# Minibinder mutations against ribosomal RNA small subunit methyltransferase D

The binder covered a helix, the loop after it and an exposed strand edge on ribosomal RNA small subunit methyltransferase D from a Gammaproteobacteria bacterium. All structures and binding outcomes here were computed, and none was checked by experiment.

Target sequence: MSNKANKGSFRIISGKYKGRKFEFLPSSDLRPTPDRLRETLFNWLGQVIDRKTCLDLFSGTGSLGLESLSRGAQKVTFVEKNFEHFDKLKGYLKKLGTIEDISIINKDVLAWLDEANDEFDLIFVDPPFYEQLAEKVLLKIKTKSLLAKSGNIYLEVEKDLDLSFLENNWEVIKETNSGKKQYLLLKEK

Starting binder, 67 residues: MKNVKVEVTVDEDGNARLWLDDGNKFRVFKIMTPEEFERAGKTAEEIEREFQALPEEELREYMSRRR

This is the structural model for those sequences.
């Protein structure tokens, strides 16, 4: 009965891997989006995920990208600078046995974005809080044209962050708050 | 000694997935259907060894190739 004392878990909510659980070691910087909020995000997207290409920046446990795979994404790229999180996510993907085009990259997100030249239908942006990364990342996505026409960005940031940097380039389609976070679905203006 | 490693996994539907791993990037670069895998007449381990035998430069090209 002691095997749960120091472990967290998340589960796939819907799709072909519905109910599959993955364990991780909790830390202050490794907290997946709660199952309920992840369900809310994917309800915002509806059936948009099927056959879409997804980019999971600051992947952490990879719960958002993994949910996308379960819901039919044809390609998912994960970027995570923490090697142990990267290594754990590699293990998760091998267990799923997916046939989709998958890449996991152990690299700083801003550095990776400087090299990126693909286009994505859906980009998850969940940066560490209070490091002023959200604005920088969105600027690189815009200037490198990484978001497909009609694509969306999911943004997860600290609740007290001033979002005025969105005004010129980004329209907020959906938003909600929970705990210390705000959650937004964006499209390019 | 090569820095890019090849790994093959076969799922319960019979699809063989070939992965590249250079310690910093892990990606699938080839998927073989059950028919292609059966037609090859080889084990996953044999296929893994054959791809691992490719020159390091060629494996690095697969690692950076867009799909």
């Amino acid at each position: 009965m002691s095997n749960k004392a120091n472990k967290g878990s998340f589960r796939i909510i819907s799709g072909k891997y519905k109910g599959r659980k993955f364990e991780f070691l909790p830390s202050s910087d490794l907290r997946p989006t709660p199952d309920r909020l992840r369900e809310t995000l994917f309800n915002w997207l509806g059936q948009v995920i099927d056959r879409k290409t997804c980019l999971d920046l600051f992947s952490g446990t990879g719960s958002l990208g993994l949910e996308s795979l379960s819901r039919g994404a044809q390609k998912v790229t994960f970027v995570e600078k923490n090697f142990e999180h990267f290594d754990k996510l590699k293990g998760y993907l091998k267990k799923l046995g997916t046939i989709e085009d998958i890449s996991i990259i152990n690299k700083d997100v801003l550095a990776w974005l400087d090299e990126a030249n693909d286009e994505f239908d859906l980009i998850f942006v969940d940066p560490p809080f209070y490091e002023q990364l959200a604005e920088k990342v969105l600027l690189k996505i815009k200037t490198k044209s990484l978001l497909a026409k009609s694509g969306n960005i999911y943004l997860e940031v600290e609740k007290d962050l001033d979002l005025s940097f969105l005004e010129n380039n980004w329209e907020v389609i959906k938003e909600t708050n929970s705990g210390k976070k705000q959650y937004l679905l964006l499209k390019e203006k | 000694m090569k820095n890019v490693k090849v790994e093959v996994t076969v799922d319960e539907d019979g699809n063989a997935r070939l992965w590249l791993d250079d310690g910093n990037k892990f990606r699938v670069f080839k998927i073989m259907t059950p028919e292609e895998f059966e037609r090859a007449g080889k084990t996953a381990e044999e296929i893994e060894r054959e791809f691992q035998a490719l020159p390091e430069e060629e494996l690095r090209e697969y690692m950076s190739r867009r799909r």

The binder's third strand paired with the target's strand edge, F26 and V28 forming backbone hydrogen bonds with target I104 and I102. Each trial mutated the baseline, meaning the best design so far, and was compared with it.

Trial 1. In the M32L variant, predicted recognition of the target was better. Neither side chain at this third-strand position touched the target steadily, so the benefit was presumably indirect. Binder E12 gained hydrogen bonds to the backbone of target K95 and G97 and contact with L96, while binder R17 lost its bond to G97. M32L was kept.

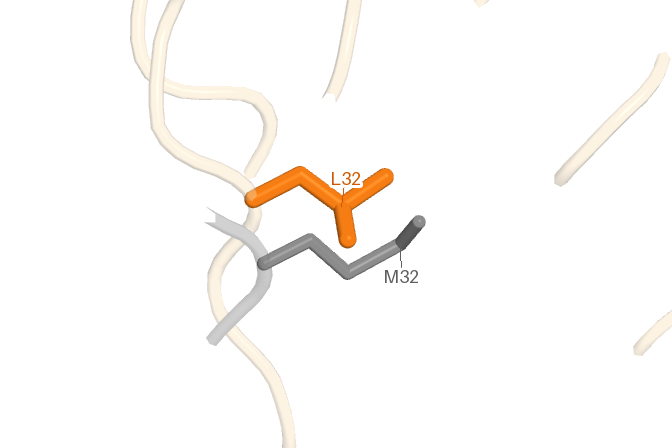
M32L, with the old side chain gray and the new one orange; target residues, blue in close-ups, were too distant to draw. In every panel, a dashed line is a polar contact in that particular model; the text follows the consensus of the predictions, so the two can differ.

Trial 2. Under D11E and D13N, predicted affinity moved downward. On the first strand, the longer E11 exchanged contact with target L96 for T98, while N13 in the adjoining loop left target G97. Binder E12 also lost its salt bridge to target R20 and its backbone bond to K95. Either mutation may have unsettled the loop.

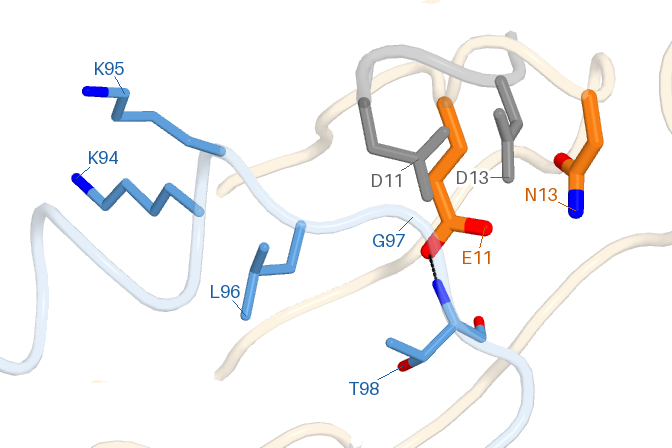
D11E and D13N beside target K94 through T98.

Trial 3. The E12D mutant was expected to bind less avidly than the baseline. Aspartate preserved the salt bridge to target R20 but gave up glutamate's contacts with target K95, L96 and G97. The shorter side chain probably could not reach R20 while leaving the binder's loop seated.

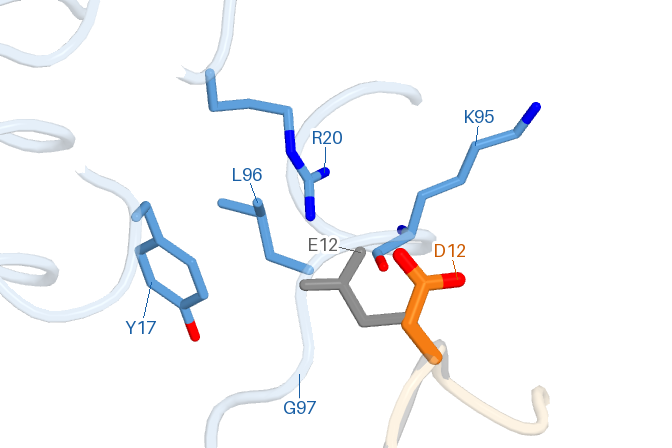
E12D with target Y17, R20, K95, L96 and G97.

Trial 4. Relative to the baseline, D13K was predicted to bind worse. Aspartate had rested against target G97, whereas lysine found no steady partner. Binder R17 gained contact with G97, but E12 let go of target K95 through G97, suggesting that a long, positive side chain disturbed this acidic binder loop.

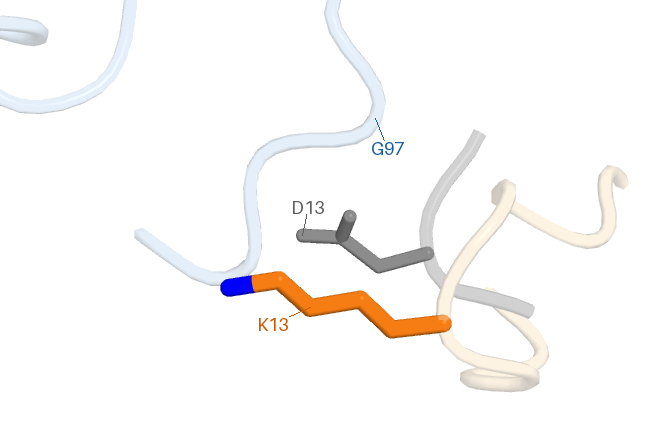
D13K beside target G97.

Trial 5. With E7D and K25R, the modelled complex seemed more loosely bound. First-strand D7 retained the salt bridge to target K94, and third-strand R25 lay against target I105 as lysine had. Binder E12's detachment from target K95 through G97 may explain the decline, which could not be assigned to either mutation.

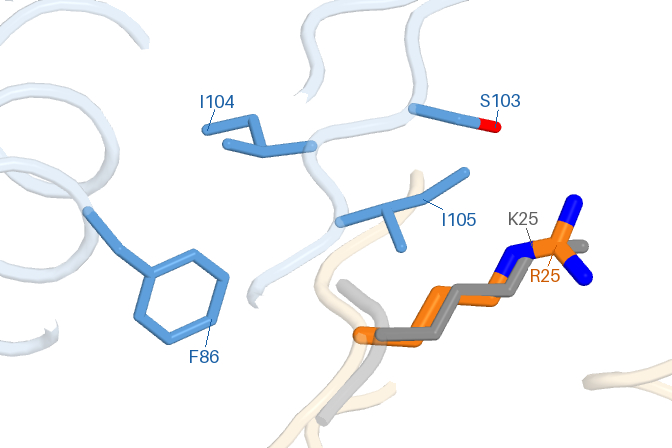
K25R with target F86, S103, I104 and I105.

Trial 6. For the F26Y variant, computed affinity held steady. Tyrosine sat among target F86, K90, K94 and I104 as phenylalanine had, and kept the backbone bond to I104. The added hydroxyl was apparently tolerated, and a new salt bridge from binder D13 to target K16 brought no clear benefit. The baseline kept F26.

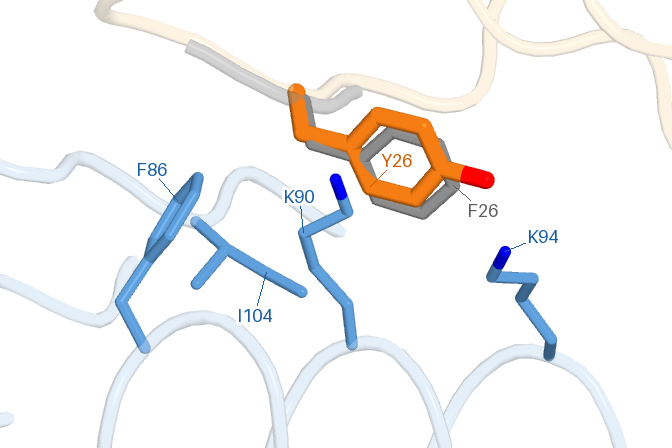
F26Y among target F86, K90, K94 and I104.

Trial 7. In the F26K variant, predicted recognition was far poorer. The binder could not be placed reliably, so lysine's contacts were unknown. The site between the target's helix and strand, lined by F86, I104 and the hydrocarbon stems of K90 and K94, probably suited a ring much better than another positive charge.

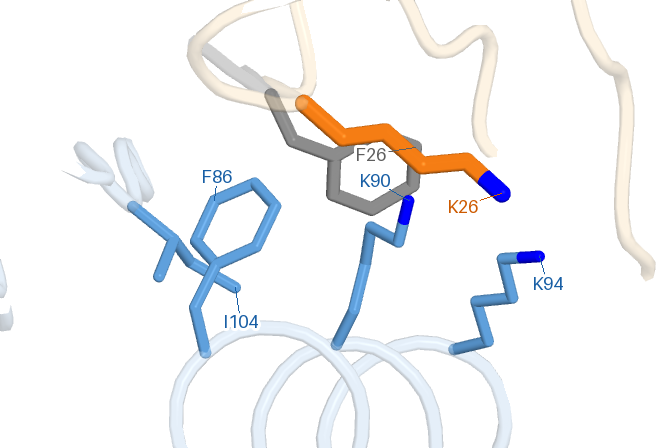
F26K laid onto the earlier design's pose, with target F86, K90, K94 and I104.

Trial 8. Under N15L, predicted affinity fell sharply. This second-strand asparagine had only grazed target I99, and leucine made no lasting contact. Binder E12 again lost its hold on target K95 through G97. Asparagine may have supported the neighbouring turn, as it often does, but the contacts did not explain so large a drop.

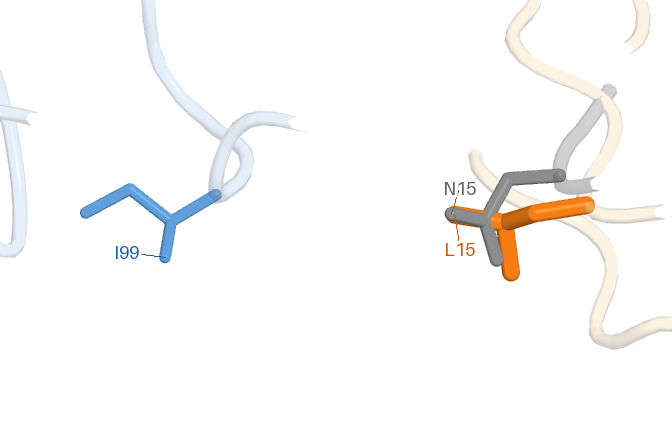
N15L beside target I99.

Trial 9. The mutant carrying F26W and R66W was expected to bind less avidly than the baseline. W26 kept phenylalanine's partners, but binder W19 lost target L93 and K94, perhaps crowded by the larger ring. Near the binder's C-terminus, W66 leaned on target K75, removing a like-charge pairing but also the salt bridge to target D118. The two effects were not separated.

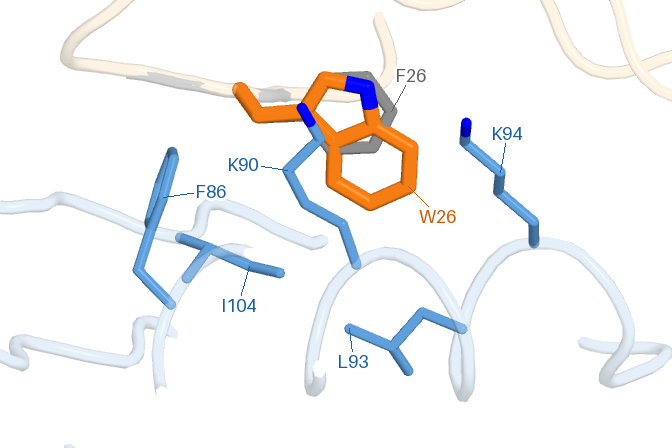
F26W among target F86, K90, L93, K94 and I104.

Trial 10. Relative to the baseline, R17F was predicted to bind better. This second-strand arginine had hydrogen-bonded to the backbone of target L93, K94 and L96; phenylalanine instead settled against target I99. The binder shifted, bringing F26 onto target L93 and F29 onto target D101, while losing contacts that included E12's salt bridge to target R20. The new nonpolar packing plausibly outweighed the lost polar bonds. R17F joined M32L in the baseline.

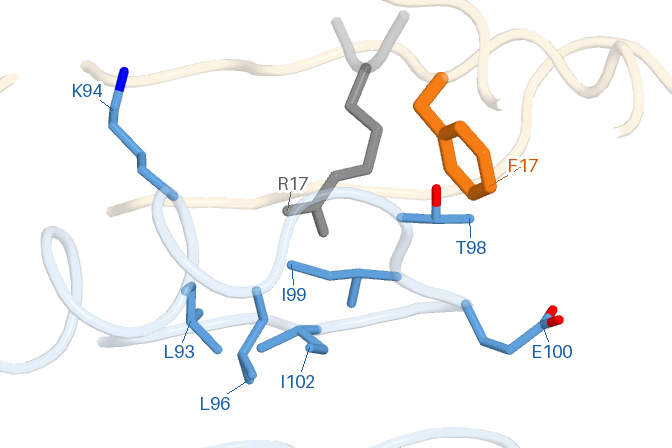
R17F with target residues including L93, K94, L96 and I99.

Trial 11. With W19D and R66Q, the modelled complex seemed looser. Second-strand W19 had covered target K94 and I99, and aspartate held neither. Q66 exchanged arginine's hydrogen bonds to target K75 and N117 for bonding to D118, and binder F26 lost target L93. Removing the broad tryptophan ring was a likely cause, though it was not tested alone.

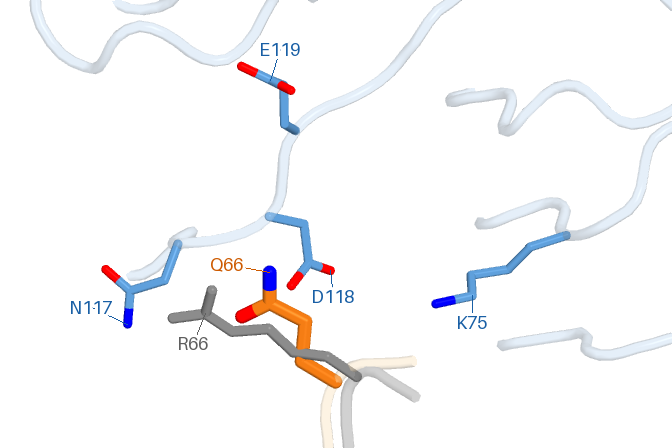
R66Q with target K75, N117, D118 and E119.

Trial 12. For the E48Q variant, predicted affinity was about unchanged. Neither residue, on the binder's second helix, steadily touched the target, so this charge seemed to matter little. The mutation was not kept.

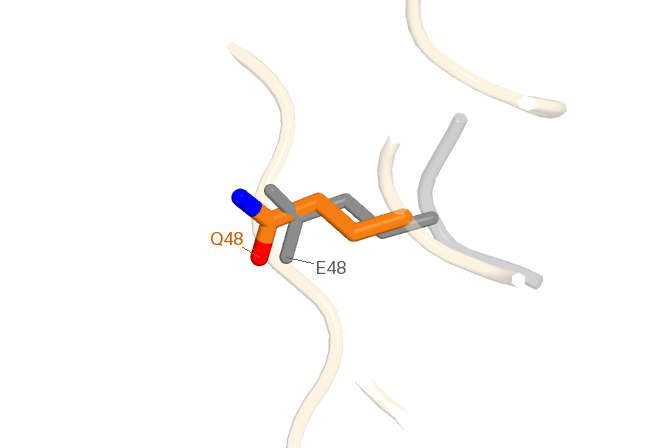
E48Q, with no target residue near enough to draw.

Trial 13. In the E38R variant, computed recognition was poorer. This first-helix position had no steady target partner before or after. Elsewhere, binder R27 lost its salt bridge to target D101 and F26 left target L93, although binder F17 and I31 gained contacts. The charge reversal presumably acted indirectly, by a route the contacts did not reveal.

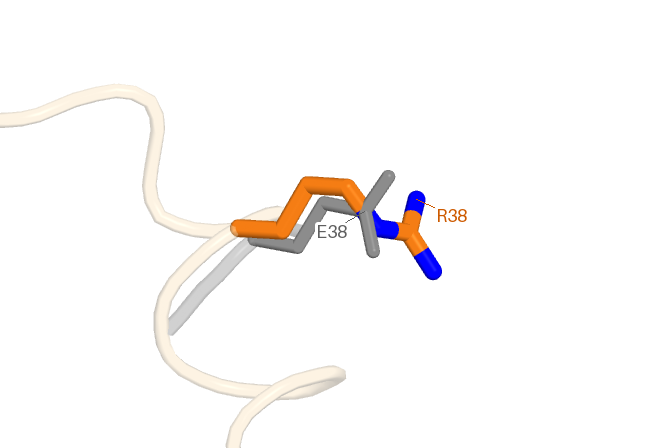
E38R, with the old binder laid onto the new pose and no target residue near enough to draw.

Trial 14. Under F26W alone, predicted affinity dropped steeply. Phenylalanine had nestled against target F86, K90, L93 and I104, whereas the variant yielded no trustworthy binding arrangement. Tryptophan was probably too bulky. It had been placed in trial 9, but that design differed at positions 17 and 66 and also fared worse than its baseline.

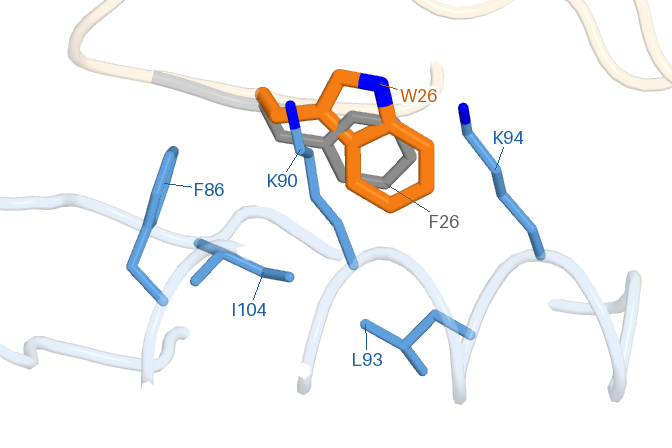
F26W with target F86, K90, L93, K94 and I104.

Trial 15. The mutant carrying E7Q and W19M was expected to bind less avidly than the baseline. Neutral Q7 lost the salt bridge to target K94, and flexible M19 did not reproduce tryptophan's packing against target K94 and I99. K94 thus lost both a charge partner and an aromatic cover, and either could have mattered.

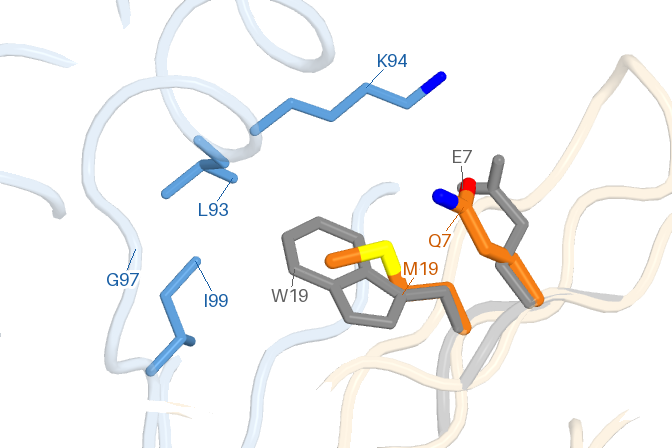
W19M and E7Q with target L93, K94, G97 and I99.

Trial 16. Relative to the baseline, R66H was predicted to bind about the same. Arginine had hydrogen-bonded to target N117 and, through its backbone, to K75; histidine bonded to target K75 and D118. One polar arrangement apparently substituted for another in the binder's tail, and R66 stayed.

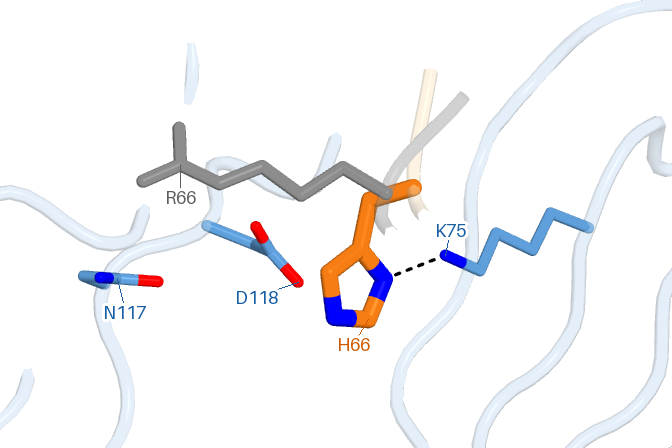
R66H with target K75, N117 and D118.

Trial 17. With F17K and K25Y, the modelled complex seemed more tightly bound. K17 traded packing against target I99 for hydrogen bonds to target T98 and the backbone of L93 and L96. Y25 kept lysine's contact with target I105, extended across K107 and W112, and hydrogen-bonded to target E115. The binder shifted again, with T9 regaining target K94 and F26 leaving target L93. Lysine's amine plausibly suited the backbone carbonyls at the end of the target's helix, and tyrosine's ring covered more surface, but neither was tested alone. Both were kept.

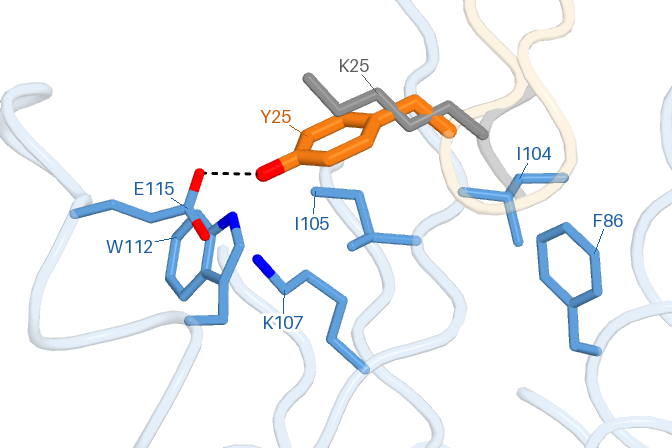
K25Y with target F86, I104, I105, K107, W112 and E115.

The best design came from trial 17. It differed from the start by R17K, K25Y and M32L and was predicted to bind far better, with a confidently modelled interface.

Final binder: MKNVKVEVTVDEDGNAKLWLDDGNYFRVFKILTPEEFERAGKTAEEIEREFQALPEEELREYMSRRR

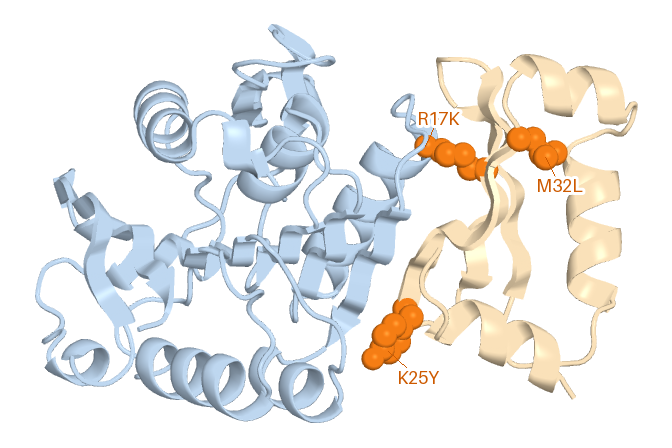
The final complex, with the target pale blue, the binder pale orange and side chains that differ from the start as orange spheres.

The predictions favored a binder strand paired with target I102 and I104, with phenylalanine or tyrosine at binder position 26 and neither lysine nor tryptophan. Against the target's helix, they favored retaining aromatic W19 and acidic E7 around target K94, although these were only mutated alongside other positions. Binder position 17 accepted either nonpolar packing or hydrogen bonding, and the best combination placed lysine there with tyrosine at 25. Leucine was preferred to methionine at 32, while position 66 accepted arginine or histidine. Beside target K95 through G97, the predictions favored leaving binder D11, E12, D13 and N15 intact. Changes to avoid included shortening E12, replacing N15 with leucine, and reversing the charge of D13 or the more distant E38.